The binder covers a surface of a bacterial DUF503 domain-containing protein where a helix runs alongside a β-strand. The strand offers backbone hydrogen bonds, and hydrophobic side chains lie between the two, bordered by polar and acidic residues. The binder is a nanobody, numbered sequentially along its chain, as is the target. All the structures and binding effects here are computed, and none has been measured.

Target: MQVVACRITLHLADNHTLKGKRQVVQALTARLRNRFNVSVAEVDSHDLWQTATLGLAVVAPDGAQAQRTIEQVVHFIEDSVRGEGEVVDFQTEYMPGVL

Starting nanobody: EVQLVESGGGLVQPGGSLRLSCAASGRTFGLYSMAWFRQAPGQEREFVAGITMTGRTILYADSVRGRFTNSRDNSKNTLYLQMNSLRAEDTAVYYCAASNYFNKRGFRSTEELNYWGQGTLVTVSS

Modelled complex:
Amino acid sequence: MQVVACRITLHLADNHTLKGKRQVVQALTARLRNRFNVSVAEVDSHDLWQTATLGLAVVAPDGAQAQRTIEQVVHFIEDSVRGEGEVVDFQTEYMPGVL
Amino acid sequence: EVQLVESGGGLVQPGGSLRLSCAASGRTFGLYSMAWFRQAPGQEREFVAGITMTGRTILYADSVRGRFTNSRDNSKNTLYLQMNSLRAEDTAVYYCAASNYFNKRGFRSTEELNYWGQGTLVTVSS
Repeated sequence: MQVVACRITLHLADNHTLKGKRQVVQALTARLRNRFNVSVAEVDSHDLWQTATLGLAVVAPDGAQAQRTIEQVVHFIEDSVRGEGEVVDFQTEYMPGVL
Repeated sequence: EVQLVESGGGLVQPGGSLRLSCAASGRTFGLYSMAWFRQAPGQEREFVAGITMTGRTILYADSVRGRFTNSRDNSKNTLYLQMNSLRAEDTAVYYCAASNYFNKRGFRSTEELNYWGQGTLVTVSS
């Protein structure tokens, strides 16, 4: 069993309100949960209008499957925000010692 | 842990082309952002190019922009650097590097890269 965590930071250049950011984040996280077997939430930058920081985790039977899911998730996020924003940083980590 | 091995270095004439490869093994290649750095004798390692895990964001040093193309093939666990219009100042040992972290601004420093290859020598000379 493999668990992989990912922290993703988005820059939303055309967003100028906190309400607008929350709508983008809520729509994106709902689509992620619907399309992928992942846990996802906004985990930082809550008070910033143009920065959204998402945390997500995937569980898979092995590392190759976990990688495929994370690649698909990051690709989906990049496509979903194209024209409105961009992925500006991310970090991945294998979570050792899980049950 | 990921192990990185560069290849494709050699002697080339000014204006020529060379393609470097970086083969990755160990942990899954597709979770890492990758970079090329180079080091001329007596100089610090300098950033050449970077690429995100998906390959959709690609960064270049100003000195190589328009001449070098950075790419990756996750199905083959390989990073590539196509170097065109080579100049004498491109002579260096080229290093492949990887990180589980990416930041568009900070990825250009050696502190952001966790894994390094042994290097491959590129010599641009008549």

Each mutant is built on the best design so far and compared with it. Its mutations, always in the binder, carry forward only if predicted binding improves.

Carrying G30S, the binder is predicted to interact more weakly than the starting design. Gly30 in CDR1 only grazes the target's Gln67 and Glu71, and with serine the complex cannot be modeled reliably. The loop may need glycine's flexibility or small size.

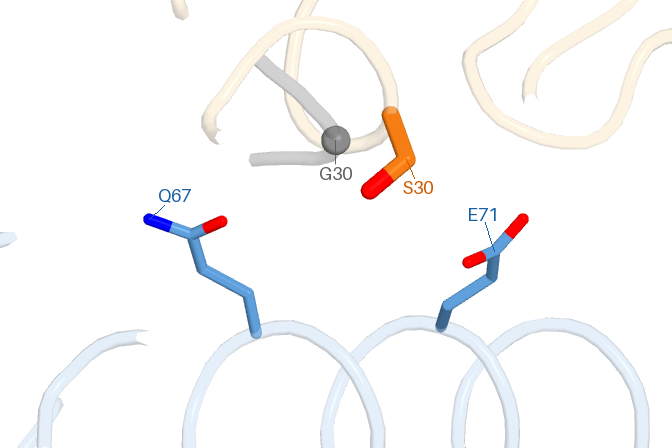
G30S near the target's Gln67 and Glu71, with the old side chain gray, the new one orange and target residues blue. Throughout, dashed lines are the polar contacts of just the one model drawn; a bond that most other predictions lack is treated as absent in the text.

The T54S variant shows poorer predicted binding. Thr54 in CDR2 rests against the target's Val74 and hydrogen-bonds to Glu78. Serine keeps the hydroxyl but yields no dependable binding mode, suggesting that threonine's methyl group helps with packing or orientation.

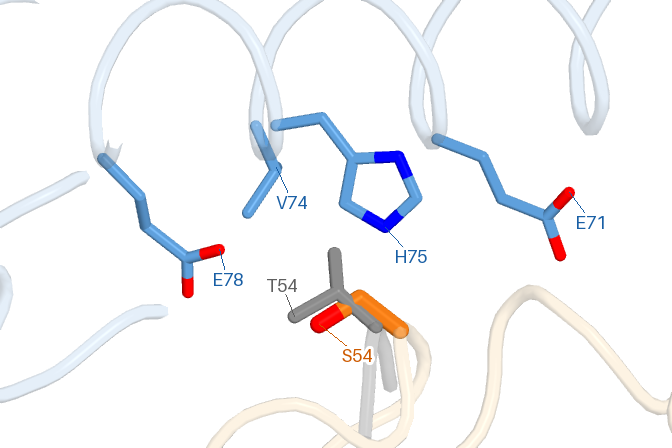
T54S beside the target's Glu71, Val74, His75 and Glu78.

Modeling suggests that G30D, L31K and Y101Q together loosen binding. Leu31 in CDR1 nestles among the target's Val4, Gln67, Ile70 and Tyr94, while Tyr101 in CDR3 lies against its Gln91. The mutant's placement is uncertain. Lysine could suit that largely hydrophobic patch poorly, and aspartate could repel the target's Glu71, but neither effect is isolated.

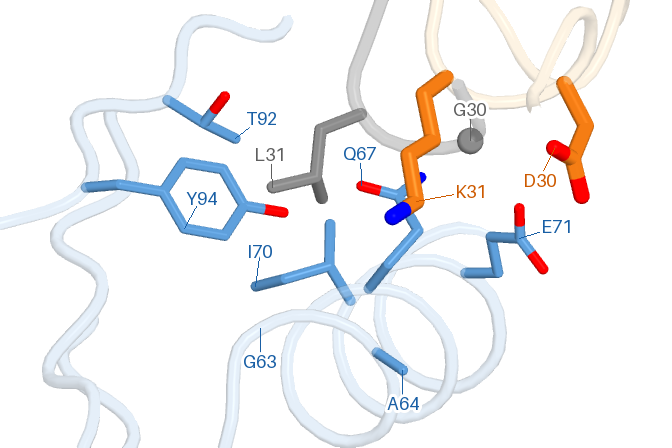
L31K and G30D among the target's Gln67, Ile70, Glu71 and Tyr94.

With N100S, predicted binding goes down. Asn100 in CDR3 hydrogen-bonds to the backbone of the target's Thr92 through both its main chain and its side chain. Serine gives no reliable complex, perhaps because it cannot reproduce the amide's reach and geometry.

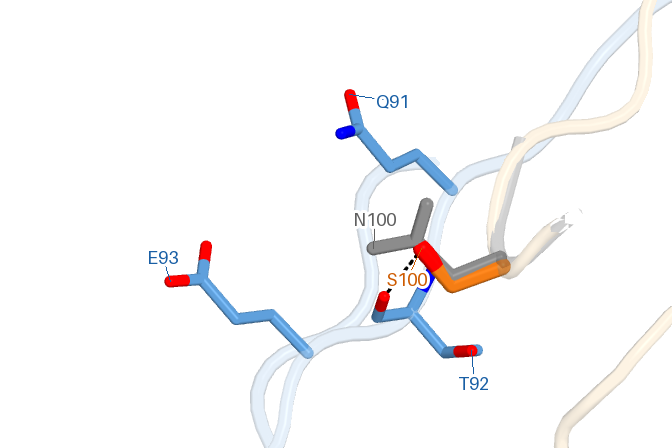
N100S opposite the target's Gln91, Thr92 and Glu93.

If the binder acquires M53S, N100Y and F102R, the complex is expected to be less stable. Met53 in CDR2 contacts the target's Ile70, Glu71 and Phe90, and the binder's Phe102 both packs against that Phe90 and pairs with its backbone. Stripping hydrophobic bulk while also removing the Asn100 amide plausibly explains why no clear arrangement emerges.

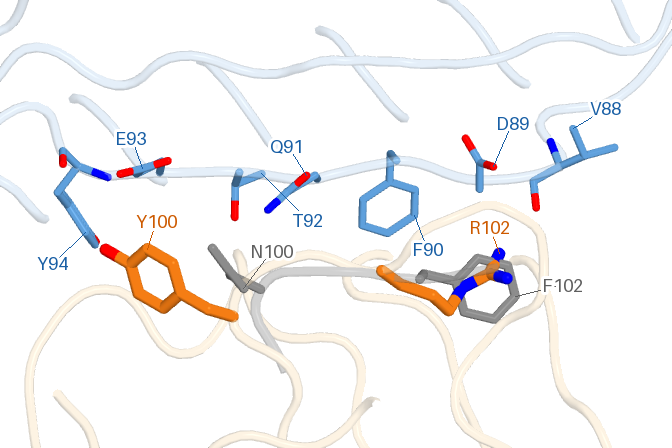
N100Y and F102R overlaid on the earlier pose, along the target's Phe90 and Thr92.

Carrying L31I, S33Y and T54H, the binder makes a weaker predicted interaction. Ser33 in CDR1 just brushes the target's Phe90, so tyrosine adds a lot of bulk, while histidine replaces the binder's compact Thr54 against the helix. Crowding is possible, but without a trustworthy model I can't single out any mutation.

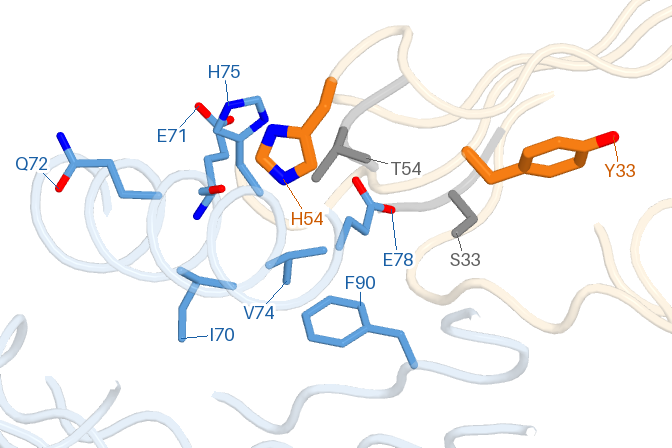
T54H and S33Y near the target's Val74, Glu78 and Phe90.

The G30Y variant has poorer computed binding. A large ring now occupies a position that only skimmed the target's Gln67 and Glu71, and the docking is uncertain. Since even serine loses here, the preference seems to be for glycine itself.

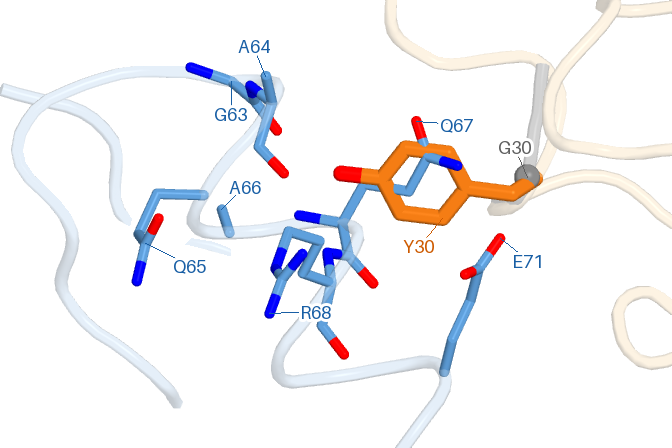
G30Y overlaid on the earlier pose, by the target's Gln67, Arg68 and Glu71.

The prediction for G30S, Y101F and K104F is looser binding, with no well-defined complex. Lys104 in CDR3 forms a salt bridge with the target's Glu86 and a backbone hydrogen bond with Val88. Phenylalanine cannot supply that charge, though G30S is unfavorable alone and could account for the result.

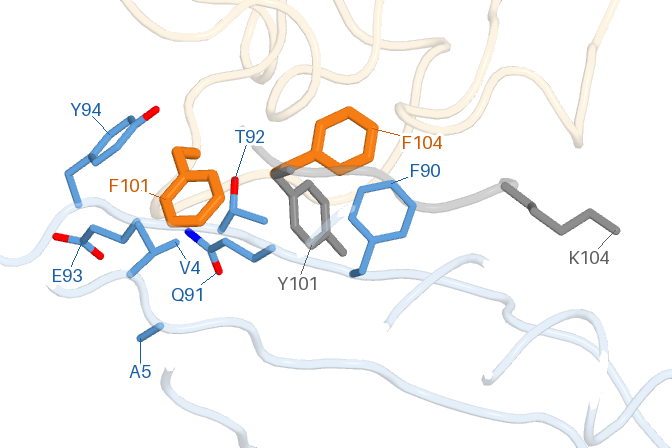
Y101F and K104F overlaid on the earlier pose, with the target's Phe90, Gln91 and Thr92.

With L31S, F102W and K104Y, predicted binding falls. Serine offers little to the hydrophobic patch around the target's Ile70, tryptophan enlarges the ring against its Phe90, and tyrosine gives up the charge pairing with its Glu86. Any of these might explain the unresolved binding mode.

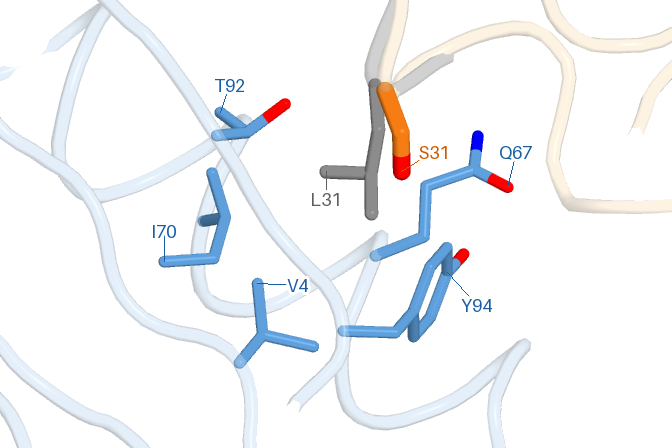
L31S overlaid on the earlier pose, facing the target's Val4, Ile70 and Tyr94.

Should the binder acquire Y101P, the complex is predicted to be less stable, and its geometry is uncertain. Proline removes the ring lying on the target's Gln91. It may also distort the backbone between the binder's Asn100 and Phe102, which both pair with the target strand.

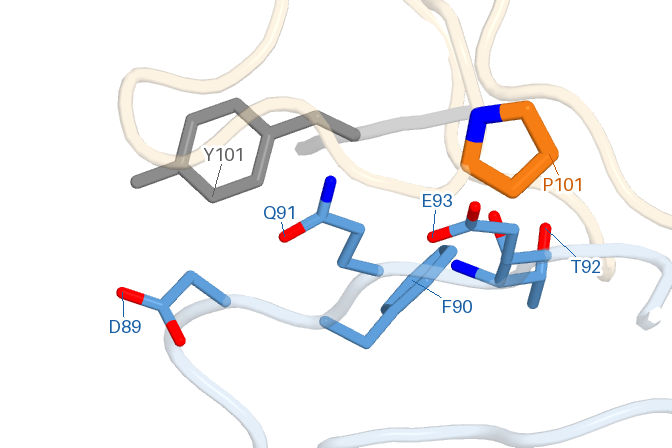
Y101P overlaid on the earlier pose, beside the target's Phe90, Gln91 and Thr92.

Carrying N103Y, the binder is expected to engage the target more weakly. Asn103 in CDR3 makes only glancing contact with the target's Val88 and Asp89, and tyrosine produces no credible complex. Such sparse contacts don't explain the loss.

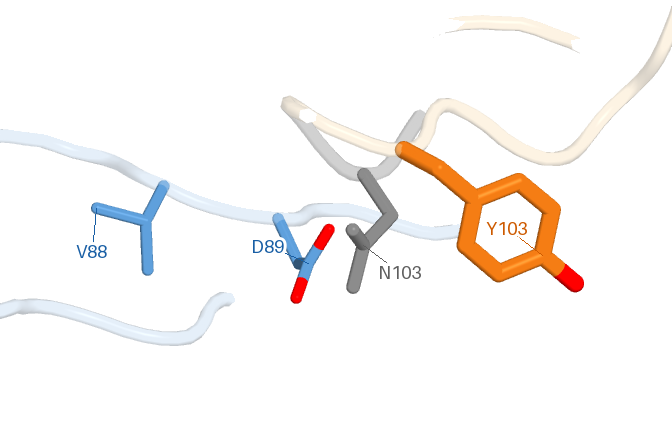
N103Y next to the target's Val88 and Asp89.

The Y101I variant shows poorer predicted binding, with no settled placement. Isoleucine suits β-strands, but lacks the flat ring and hydroxyl that Tyr101 presents near the target's Gln91. A strand-friendly residue is apparently not enough.

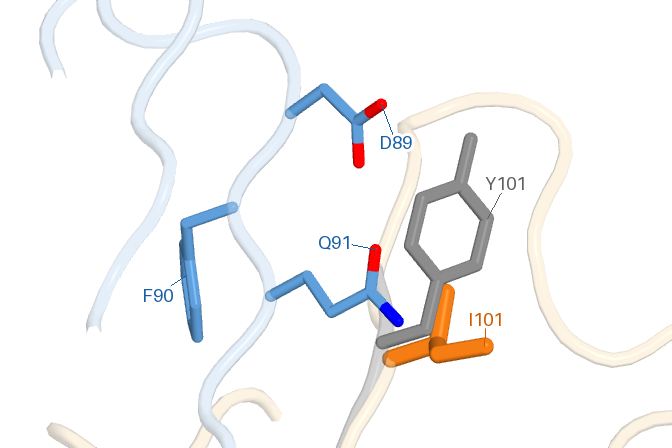
Y101I alongside the target's Asp89, Phe90 and Gln91.

The calculations suggest that R27L, S33Q and Y101F loosen binding. Arg27 in CDR1 leans on the target's Tyr94, and leucine shortens it. Glutamine adds bulk near the target's Phe90, while phenylalanine drops the binder's Tyr101 hydroxyl. The model is too uncertain to separate these effects.

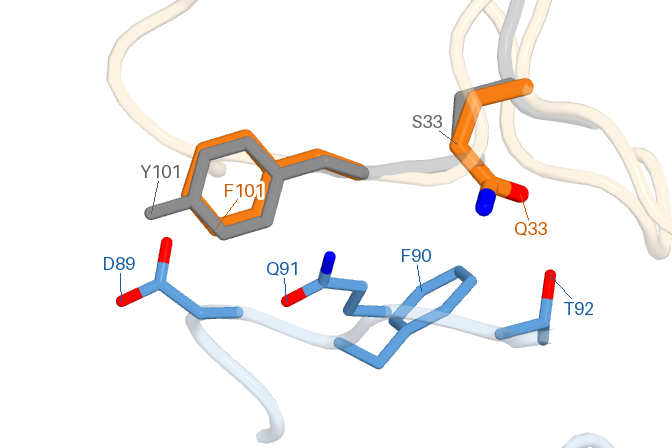
Y101F and S33Q near the target's Asp89, Phe90 and Gln91.

With L31I alone, predicted binding goes up. Ile31 keeps leucine's contacts with the target's Val4, Gln67, Ile70 and Tyr94, along with the backbone hydrogen bond to Thr92, and now also packs against Thr92. The binder's Asn100 gains a further backbone hydrogen bond to that same residue. The β-branched shape probably seats the binder better on the strand, which points to S33Y, T54H or their combination as the earlier problem. L31I carries forward into the best design so far.

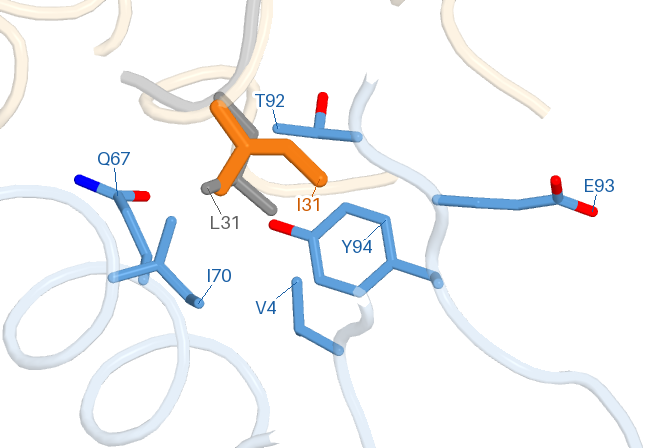
L31I among the target's Val4, Gln67, Ile70, Thr92 and Tyr94.

Assuming the binder acquires I31T, R56N and F102Y, the complex is predicted to be far less stable, and it cannot be placed reliably. Threonine keeps the branching but is smaller and more polar. Asparagine gives up the salt bridges from Arg56 in CDR2 to the target's Glu78 and Asp79, and tyrosine adds a hydroxyl near its Phe90. Their separate costs are unknown.

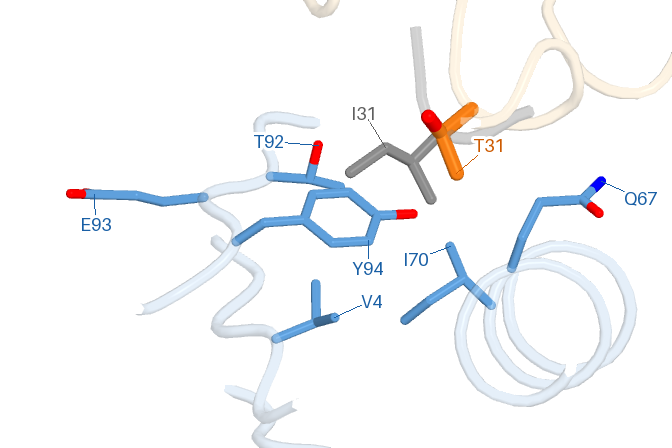
I31T facing the target's Val4, Ile70, Thr92 and Tyr94.

Carrying T57W, the binder forms a much weaker predicted interaction. Thr57 in CDR2 has no consistent target contact, and tryptophan leaves the binding mode undefined. The large ring may not be accommodated with its neighbors as they are.

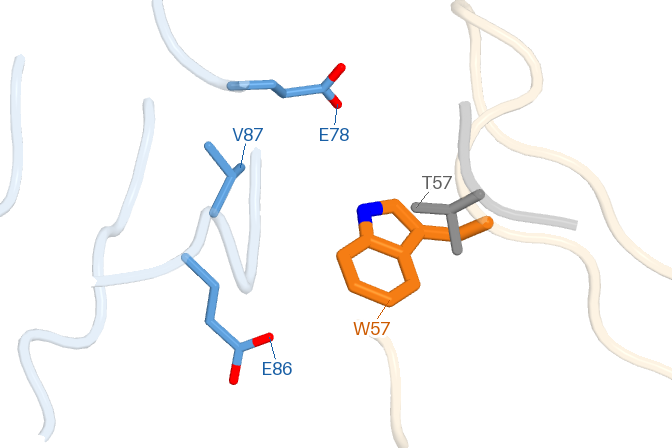
T57W near the target's Glu78, Glu86 and Val87.

The variant with R56I, T57W and F107Y shows far better predicted binding, and the binder shifts on the target. Arg56 had salt bridges to the target's Glu78 and Asp79 and a hydrogen bond to His75, but also sat near the like-charged Arg82. Ile56 simply packs against His75, while Trp57 now lies on the target's hydrophobic Val74 and Phe90. Position 107 in CDR3 makes no lasting contact before or after.

In the shift, the binder's Thr52 gains a hydrogen bond to the target's Glu71, Met53 reaches Ala64, and Ile31 trades Val4 for Gly63. The binder's Thr28 and Gly30 lose backbone hydrogen bonds to the target's Tyr94 and Gln67, respectively. Since T57W loses alone, its effect depends on context. Replacing the arginine may let the ring settle, but a role for F107Y cannot be excluded. All three mutations carry forward.

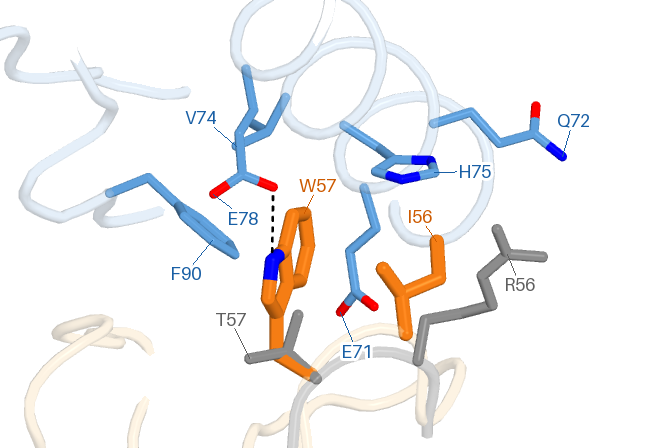
R56I and T57W by the target's Val74, His75 and Phe90, with the old binder overlaid on the new pose.

The modeled complex suggests that N103Y, on this background, greatly loosens binding. Both asparagine and tyrosine contact the target's Asp89, so the contact changes lie elsewhere. The binder's Met53 moves from the target's Ala64 and Gln67 to Ile70 and Thr92, Ile31 leaves Gly63, and Tyr101 gains a hydrogen bond to Gln91. The ring may nudge the binder out of position, though these exchanges don't clearly explain so large a drop.

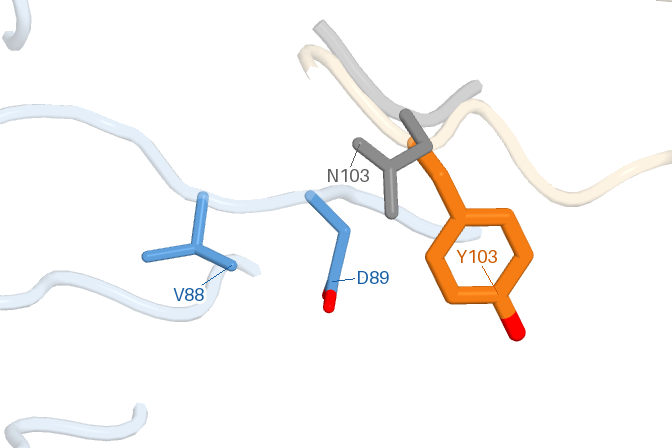
N103Y against the target's Val88 and Asp89.

With N100D, predicted binding goes down sharply, and no convincing complex remains. Aspartate is close to asparagine in shape, but is charged and cannot donate a side-chain hydrogen bond to the backbone of the target's Thr92. Together with the serine result, this suggests the amide itself matters.

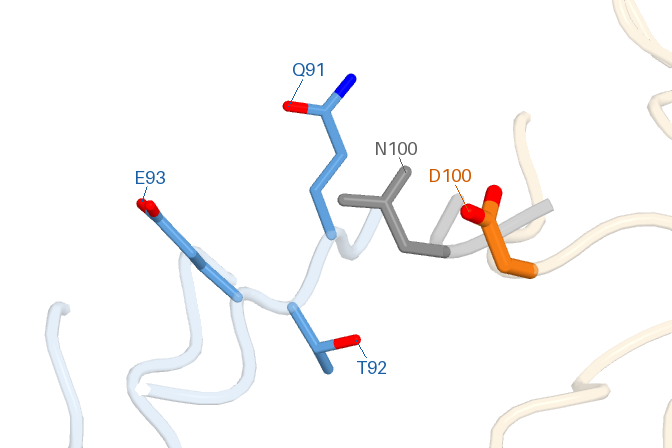
N100D across from the target's Gln91, Thr92 and Glu93.

The best design overall carries L31I, R56I, T57W and F107Y. It is predicted to bind far better than the starting nanobody, and its interface is modeled with confidence.

Final nanobody: EVQLVESGGGLVQPGGSLRLSCAASGRTFGIYSMAWFRQAPGQEREFVAGITMTGIWILYADSVRGRFTNSRDNSKNTLYLQMNSLRAEDTAVYYCAASNYFNKRGYRSTEELNYWGQGTLVTVSS

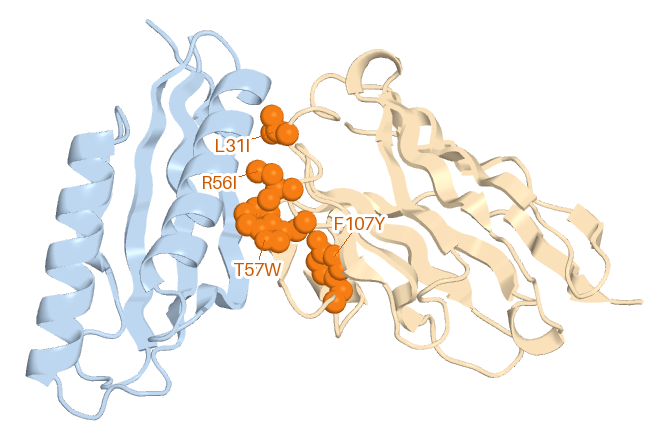
The final complex, with the target pale blue, the binder pale orange and the mutated side chains as orange spheres.

For this target, the predictions favor a CDR3 that pairs with the strand, with the backbones of Asn100, Phe102 and Lys104 bonding to the target's Thr92, Phe90 and Val88. They favor an amide at binder position 100 and tyrosine at 101, which in the final model hydrogen-bonds to the target's Asp89. The binder's Lys104 and Arg105 supply positive charge for the target's Glu78 and Glu86, although neither was tested alone.

Toward the helix, the predictions favor isoleucine at binder position 31, against the target's Gly63 and Tyr94. The binder's Thr52 and Thr54 offer hydroxyls to the target's Glu71, with Met53 lying along the helix. Tryptophan at 57 covers the target's Val74 and Phe90, but is favored only in company with Ile56 and Tyr107.

They argue against replacing the binder's Gly30, shortening Thr54, putting serine or aspartate at 100, proline or isoleucine at 101, or tyrosine at 103. Several of those comparisons were made only on the starting design, and as Trp57 shows, a side chain's predicted value can change with its neighbors.